# Designing an antibody Fv against a bacteriocin immunity protein

A surface that mixes greasy and charged groups poses an awkward chemical problem: a binder has to cover the first without leaving the second stripped of water and unpartnered. This site on a bacteriocin immunity protein from Lacticaseibacillus camelliae was such a surface, with alanines, leucines and other nonpolar residues among aspartates, glutamines and a lysine. All structures and outcomes here were computed, and no affinity was measured.

Target sequence: MMSKDKAPNLLQQVDQLLADDATPAKEVAILQSAKADLTKHVYEPRVAADLQRQLSPLAARGQLSSAGVHFLSWLAASYHGWGQRGMGMTEL

Starting Fv: VH: EVQLQQSGPELVKPGASVKISCKTSGYTFTDYIIYWVKQSLGKSLEWIGGNNIQYDYKTYKQFFKGKATLTVDKSSSTAYMELRSLTSEDSAVYYCARNYDDYIFAMAFWGQGTSVTVSS VL: DIVMTQSQKFMSTSVGDRVSVTCKSSQNINDDLAWYQQKPGQSPKALIYSASTRLSGVPDHFTGSGSGTDFTLTISNVQSADLAEYFCQQYYFRHWTFGGGTKLEIK

Structure prediction before any mutation:
């Protein structure tokens, strides 16, 4: 694989948040769905885009946990450019 | 209609184990979470744990780790809780309950309760 | 685990009165709060979820309010059938916790 700098440790990040008892239940449910997709080898930038799509409304309402905000920022930094082009798709 | 039917009362000796069943009907068993709740006589409700059946993801209150084991039988739409090494402090009514909906984790549907009495 | 506090253990009221049952969380739980009614000898019954949304079939004289850390269940025009214990419960953090309960007595 030529572009390994775009393959951050997403499953590890998800697992860390799931193991943290402070992670709110709504965020756990979103993370569990992402973990299921990652375990089935769904294309990782697609999973990251789905996570961003689900977490951003919580952030906009001020209902995303501090750890969730940091994770959302990490997703944006780690998958820069993939979200703009509709991750896992060729059309916009 | 959503129904949660629990197994009958248990009278057991200290040190024994008991396995309480919660047979469900009226909904898709694997789409929801089954919780277990303890209520000692004259006391508040105490959450024991929950089983997110879709993801086989179990959560236990710290005090109940090692005391309670949550399992399911998907073919019979039945959830179970086993309590081990029983003492008199385990005497209580135990409830199963189901969440309301996706992301609404309120306990919308309750079983009728199962009385467990631990006596010497 | 976060603590849910119902400072009123017992409340005595009369038919037709308005009563408020309070619940305070030790941390911000947004609006992820439920209220339950338990009548003597029965299993709990959910009344309210998301702090203020009534479940189907719950009479509209039950009103939930609050967000963050301070929550109230208001029972307007109290009726004899409202004789019960009332519990709040948070579902924001995975390890659900209940308040200690408030027993409502009807004179």
């Amino acid at each position: 694989m030529m572009s390994k700098d775009k393959a951050p440790n997403l499953l590890q990040q998800v697992d860390q948040l799931l193991a943290d008892d402070a992670t709110p239940a709504k965020e756990v449910a979103i993370l569990q769905s992402a973990k299921a997709d990652l375990t089935k080898h769904v294309y990782e930038p697609r999973v990251a885009a789905d996570l961003q799509r689900q977490l951003s409304p919580l952030a906009a309402r001020g209902q995303l946990s501090s750890a969730g905000v940091h994770f959302l920022s990490w997703l944006a930094a780690s998958y820069h450019g993939w979200g703009q082009r509709g991750m896992g798709m060729t059309e916009l | 209609e959503v129904q949660l039917q629990q197994s009958g009362p248990e009278l057991v000796k200290p040190g024994a184990s008991v396995k309480i069943s919660c047979k469900t009907s009226g909904y898709t068993f694997t789409d929801y979470i089954i919780y277990w709740v303890k209520q000692s006589l004259g006391k508040s409700l105490e959450w024991i744990g929950g089983n997110n059946i879709q993801y086989d993801y179990k959560t236990y209150k710290q005090f109940f780790k090692g005391k309670a084991t949550l399992t399911v039988d998907k073919s019979s739409s039945t959830a179970y809780m086993e309590l081990r090494s029983l003492t008199s402090e385990d005497s209580a009514v135990y409830y199963c309950a189901r969440n309301y909906d996706d992301y609404i984790f309120a306990m919308a549907f309750w079983g009728q309760g199962t009385s467990v009495t631990v006596s010497s | 685990d976060i603590v849910m506090t119902q400072s009123q253990k017992f409340m005595s009221t009369s038919v037709g009165d308005r009563v408020s049952v309070t619940c305070k969380s030790s941390q911000n739980i947004n609006d992820d709060l439920a209220w339950y009614q338990q009548k003597p000898g029965q299993s709990p019954k959910a009344l309210i979820y998301s702090a203020s949304t009534r479940l189907s079939g719950v009479p509209d004289h039950f009103t939930g309010s609050g967000s963050g850390t301070d929550f109230t269940l208001t029972i307007s025009n109290v009726q004899s059938a409202d004789l019960a214990e009332y519990f709040c419960q948070q579902y924001y953090f995975r390890h659900w916790t209940f308040g200690g309960g408030t027993k409502l007595e009807i004179k």

HC and LC denote the binder's heavy and light chains, numbered sequentially along each chain rather than by an antibody scheme. Each mutant was built on and compared with the baseline, the best design up to that point.

1. HC Y57V in CDR-H2 and HC F105L in CDR-H3 together sharply decreased predicted affinity. HC Y57 had rested against target Q32, and HC F105 against target A25 and K26. Smaller aliphatic side chains may have covered these surfaces poorly, but the mutant could not be placed reliably enough to tell.

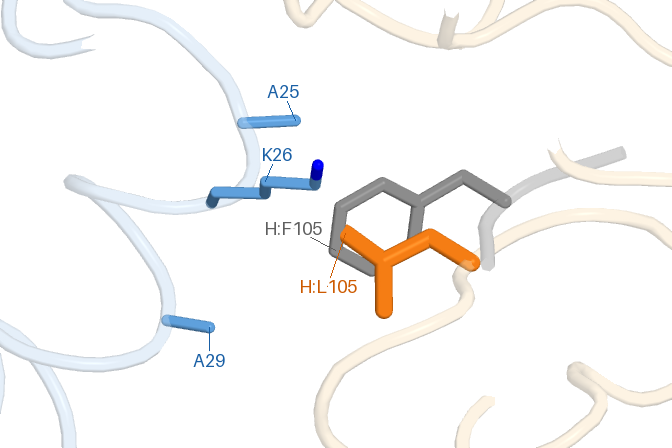
HC F105L near target A25, K26 and A29, with the old side chain in gray, the new one in orange and target residues in blue. Dashes in these pictures mark polar contacts in a single prediction; a bond that most other predictions lack is treated as absent in the text.

2. With HC F105Y and LC D31N in CDR-L1, the Fv was predicted to bind far more weakly. The first replacement added a hydroxyl to the ring beside target A25 and K26, and the second removed a charge that only grazed target Q63. Burying a hydroxyl can be costly, though without a trustworthy pose neither change could be blamed.

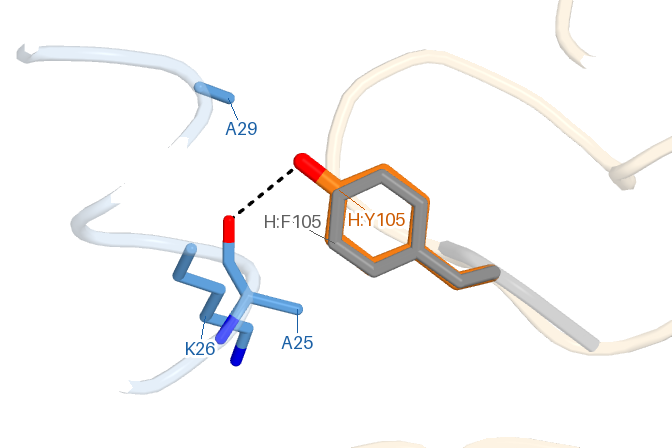
HC F105Y with target A25, K26 and A29.

3. The CDR-L3 pair LC R94Y and LC H95N ranked much lower. LC R94 had hydrogen-bonded to the backbone of target L18 and D20 while leaning on target V28, whereas LC H95 had no lasting contact. The new pose was uncertain, but tyrosine probably could not imitate arginine's spread of hydrogen-bond donors.

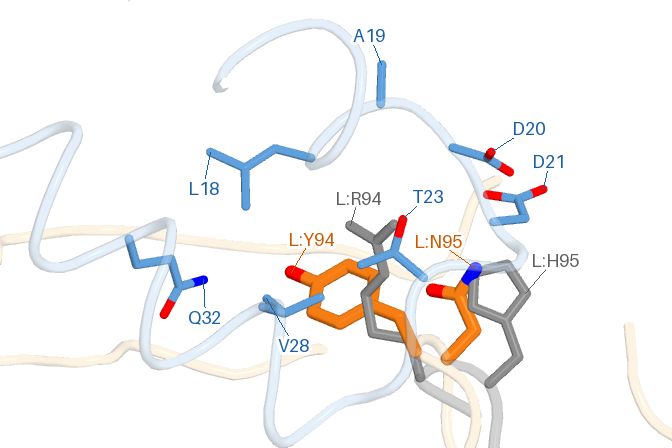
LC R94Y and H95N beside target L18, D20, D21 and V28.

4. Predicted affinity was lower with HC D101G and HC Y103D, both in CDR-H3. The HC Y103 ring had covered target K26, A29 and I30, and aspartate kept only the K26 contact. HC position 101 had no steady contact in either form, so uncovering the nonpolar A29 and I30 was the likelier cause.

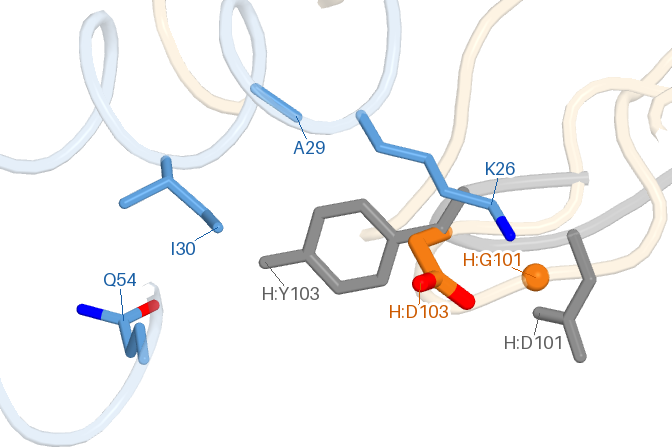
HC Y103D and D101G with target K26, A29, I30 and Q54.

5. LC N30Y in CDR-L1 and LC F93S in CDR-L3 increased predicted affinity. LC N30 had only brushed target Q63, but tyrosine lay against target G62 and Q63 and hydrogen-bonded to the G62 backbone. Serine gave up the phenylalanine's contact with target A22 and just grazed target A25, while LC R94 gained contact with target D21. The tyrosine's reach plausibly helped, although it was not tested alone. This pair entered the baseline.

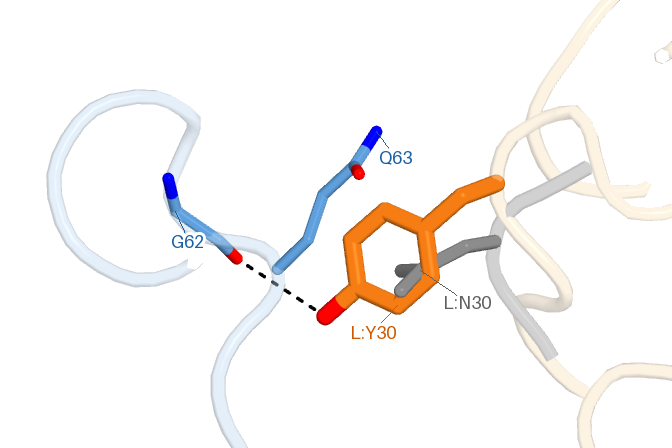
LC N30Y beside target G62 and Q63.

6. Combining HC Y103D with LC R94K made predicted affinity much lower. In the current baseline, HC Y103 covered target A29 and I30 and hydrogen-bonded to target Q54; aspartate merely skimmed target K26. The lysine formed a salt bridge with target D21 and kept the backbone bond to target L18, but lost the one to D20. Neither that bridge nor a new contact between HC Y57 and target L18 appeared to offset the losses.

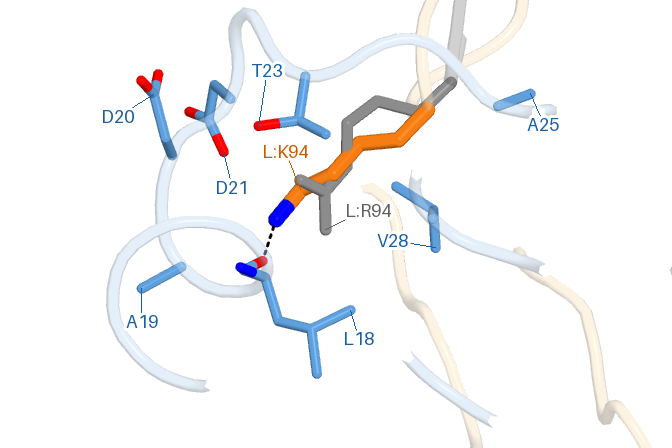
LC R94K with target L18, D20, D21 and V28.

7. A mutant carrying LC Y91W and LC Y92Q in CDR-L3 was predicted to bind more weakly. Tryptophan reached target K26, where LC Y91 had only grazed target A25. Glutamine preserved the main-chain hydrogen bond from LC position 92 to target A25 but lost the ring's contact with target P24. Aromatic rings stack well on proline, which may explain the decline.

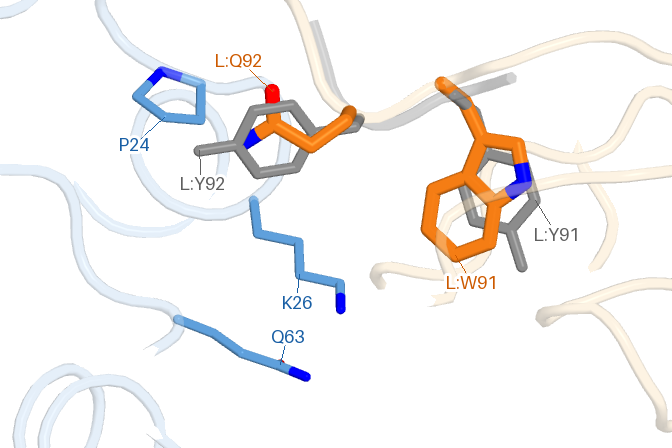
LC Y92Q and Y91W near target P24, K26 and Q63.

8. HC Y57F with HC Y103D ranked lower. Without its hydroxyl, the HC 57 ring stayed on target Q32 but traded target V28 for L18. Aspartate again gave up target A29, I30 and Q54, and LC W96 lost touch with target A25. A short, charged side chain seemed a poor cover for that stretch of helix.

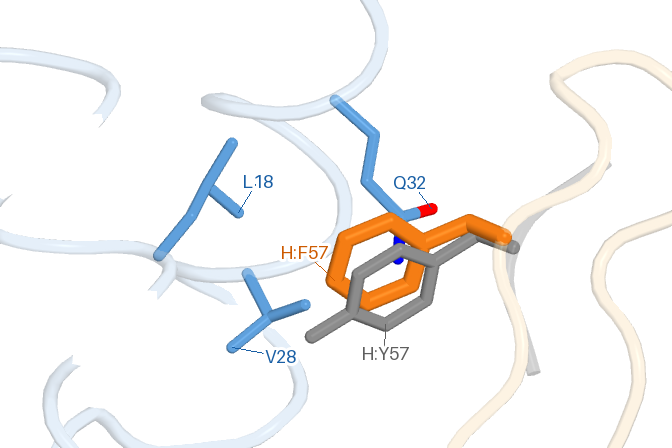
HC Y57F with target L18, V28 and Q32.

9. Predicted affinity decreased steeply with LC S93N and LC R94K. LC S93 had contributed little contact, while LC R94 had gripped the target L18 and D20 backbone and touched target D21 and V28. No dependable pose emerged. As in mutant 6, keeping the positive charge may have been insufficient without arginine's flat guanidinium group.

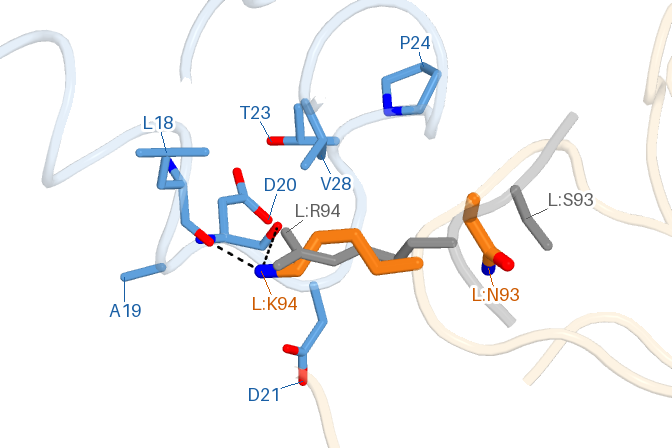
LC R94K and S93N near target L18, D20, D21 and V28.

10. The pairing of HC Y103R and LC Y92G ranked far lower. It removed both the ring over target A29 and I30 and the ring against target P24, and the resulting complex could not be modelled with confidence. Arginine might also have been repelled by target K26, and glycine might have loosened the backbone that bonded to target A25.

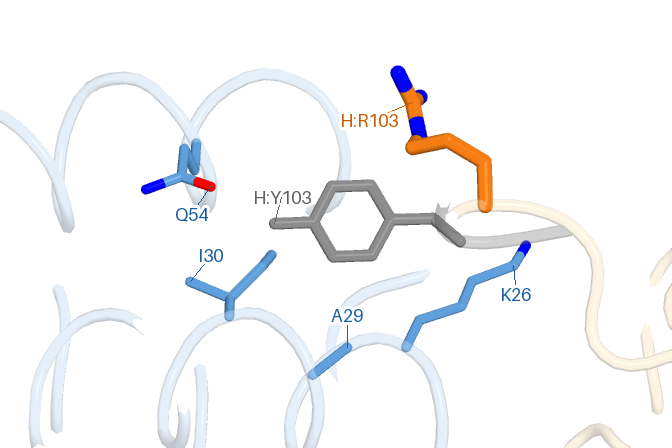
HC Y103R with target K26, A29, I30 and Q54.

11. With LC D32E in CDR-L1 and LC Y91T, the Fv was predicted to bind more tightly. Glutamate kept the aspartate's salt bridge to target K26, and threonine, like the tyrosine before it, only skimmed target A25. The longer acid may have met the lysine more comfortably, but the contacts did not explain the gain. Both replacements were carried forward.

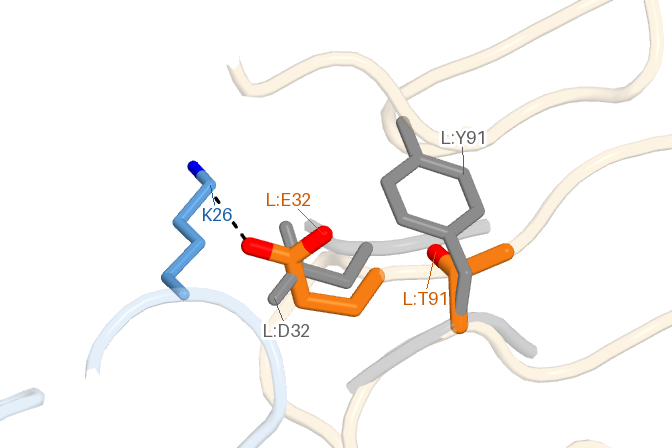
LC D32E and Y91T beside target K26.

12. HC Y57F together with HC F105L produced a large decrease in predicted affinity. The HC 57 ring left target V28 and touched target L18, Q32 and K35. Leucine reached only target A25, where HC F105 had spanned A25, K26 and A29. The unchanged HC Y103 also lost target A29, I30 and Q54, suggesting that the disturbance spread along CDR-H3.

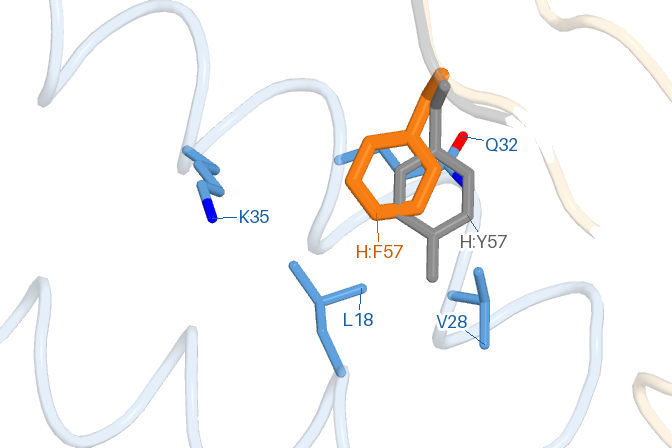
HC Y57F with target L18, V28, Q32 and K35.

13. Predicted affinity was lower for HC Y57F paired with LC L55F in CDR-L2. LC position 55 had no persistent target contact before or after. The HC 57 ring kept target Q32 but lost V28, and HC Y103 again lost its partners, although LC H95 picked up target D21. The HC Y57 hydroxyl may therefore have helped to seat the heavy chain.

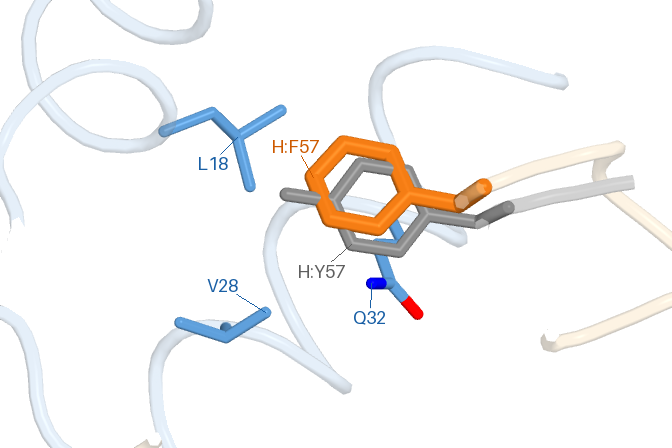
HC Y57F near target L18, V28 and Q32.

14. LC E32R and LC S93D gave a mutant predicted to bind much more weakly. Arginine put a positive charge where glutamate had paired with target K26, and aspartate put a negative one near the target's acidic loop, where serine had only brushed target A25. Repulsion at either spot was plausible, though the mutant's own pose was unreliable.

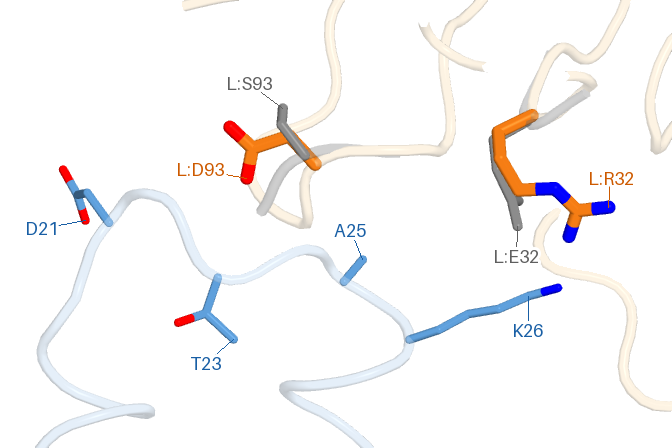
LC E32R and S93D, laid onto the earlier design's pose, with target D21, T23, A25 and K26.

15. The Fv ranked far lower with HC N52D in CDR-H2 and HC Y103D. HC N52 had hydrogen-bonded to target Q32, and aspartate exchanged its amide donor for a charge. The ring serving target A29, I30 and Q54 was gone too. With no credible pose, the separate costs remained unknown.

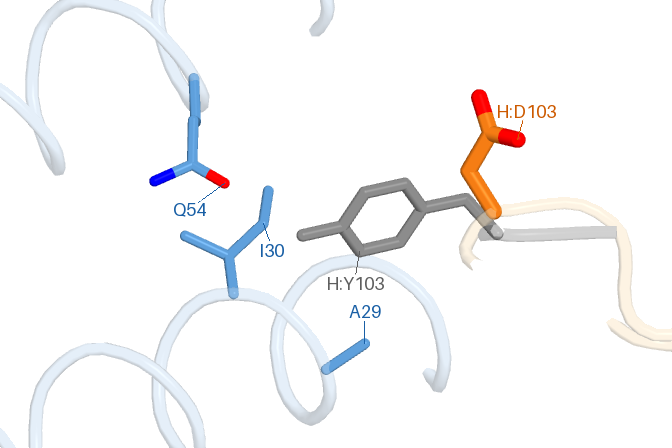
HC Y103D with target A29, I30 and Q54.

16. Predicted affinity increased with HC Y100L in CDR-H3 and LC W96S in CDR-L3. LC W96 had touched target A25, whereas serine made no steady contact, and neither residue at HC position 100 engaged the target consistently. These contacts could not account for the result; removing bulk may have let neighbouring loops settle. This mutant became the baseline.

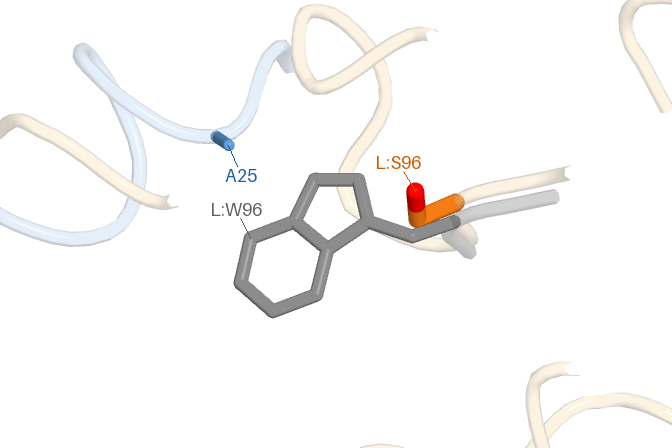
LC W96S beside target A25.

17. HC Y55N in CDR-H2 and LC Y92V left predicted affinity far lower. HC Y55 had stretched across target Q32, S33 and A36, but asparagine reached only Q32. Valine retained the main-chain bond to target A25 while losing target P24, and HC Y57 slipped off target V28. Both smaller side chains apparently left useful surface uncovered.

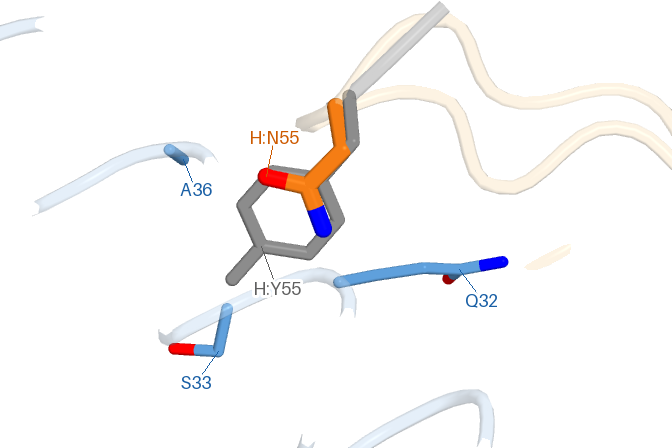
HC Y55N with target Q32, S33 and A36.

18. The mutant with HC Y103V and LC H95K was predicted to bind more weakly. Valine only grazed target K26, abandoning target A29, I30 and Q54. Lysine turned the histidine's contact with target D21 into a salt bridge, but HC N52 lost its bond to target Q32 and LC R94 left target V28. Nonpolar character without tyrosine's reach seemed insufficient at HC position 103.

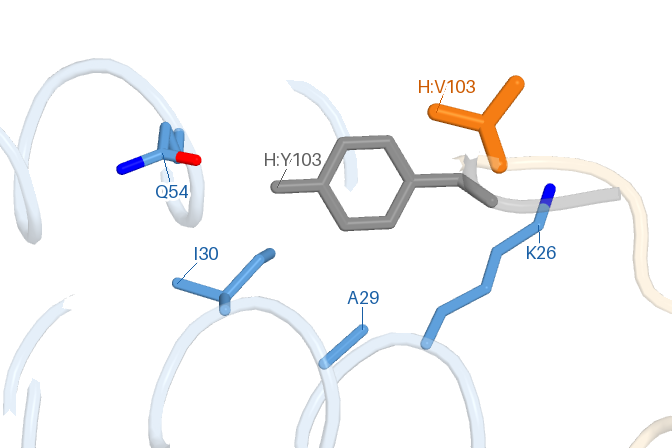
HC Y103V with target K26, A29, I30 and Q54.

The best design overall was mutant 16, which carried HC Y100L and LC N30Y, D32E, Y91T, F93S and W96S. It ranked far higher than the starting Fv, and its interface was predicted with confidence.

Final Fv: VH: EVQLQQSGPELVKPGASVKISCKTSGYTFTDYIIYWVKQSLGKSLEWIGGNNIQYDYKTYKQFFKGKATLTVDKSSSTAYMELRSLTSEDSAVYYCARNLDDYIFAMAFWGQGTSVTVSS VL: DIVMTQSQKFMSTSVGDRVSVTCKSSQNIYDELAWYQQKPGQSPKALIYSASTRLSGVPDHFTGSGSGTDFTLTISNVQSADLAEYFCQQTYSRHSTFGGGTKLEIK

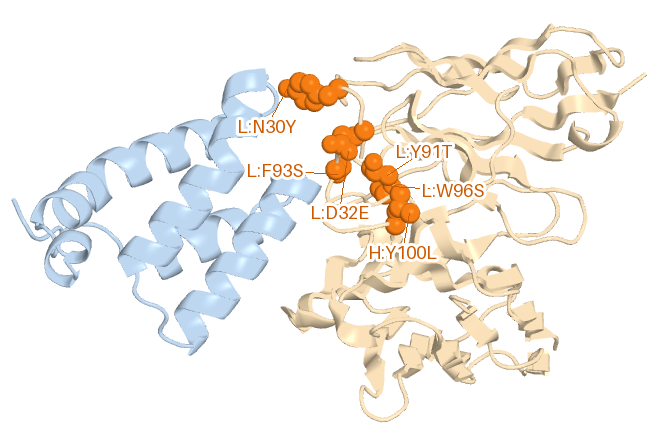
The whole final complex, with the target in pale blue, the binder in pale orange and side chains that differ from the start as orange spheres.

Because replacements came in pairs, individual preferences remained inferences. The predictions favored aromatic cover along the target helix: HC F105 over A25 and K26, HC Y103 over A29 and I30, HC Y57 over V28 and Q32, and HC Y55 over Q32, S33 and A36. They also favored LC Y92 against target P24 and LC Y30 at the target G62 and Q63 loop. Several tyrosines doubled as polar partners, with HC Y103 bonding to target Q54, HC Y57 to the target L18 backbone and LC Y30 to the target G62 backbone.

Around those rings, the preferred design placed an acid at LC 32 for target K26, an arginine at LC 94 for the target L18 and D20 backbone, and an amide at HC 52 for target Q32. Smaller side chains were accommodated at LC 91, 93 and 96 and HC 100. The predictions argued against shrinking the central rings, altering HC F105 or HC Y57 even by a hydroxyl, facing target K26 with a positive charge, or giving up ring contacts and backbone bonds for a salt bridge to target D21.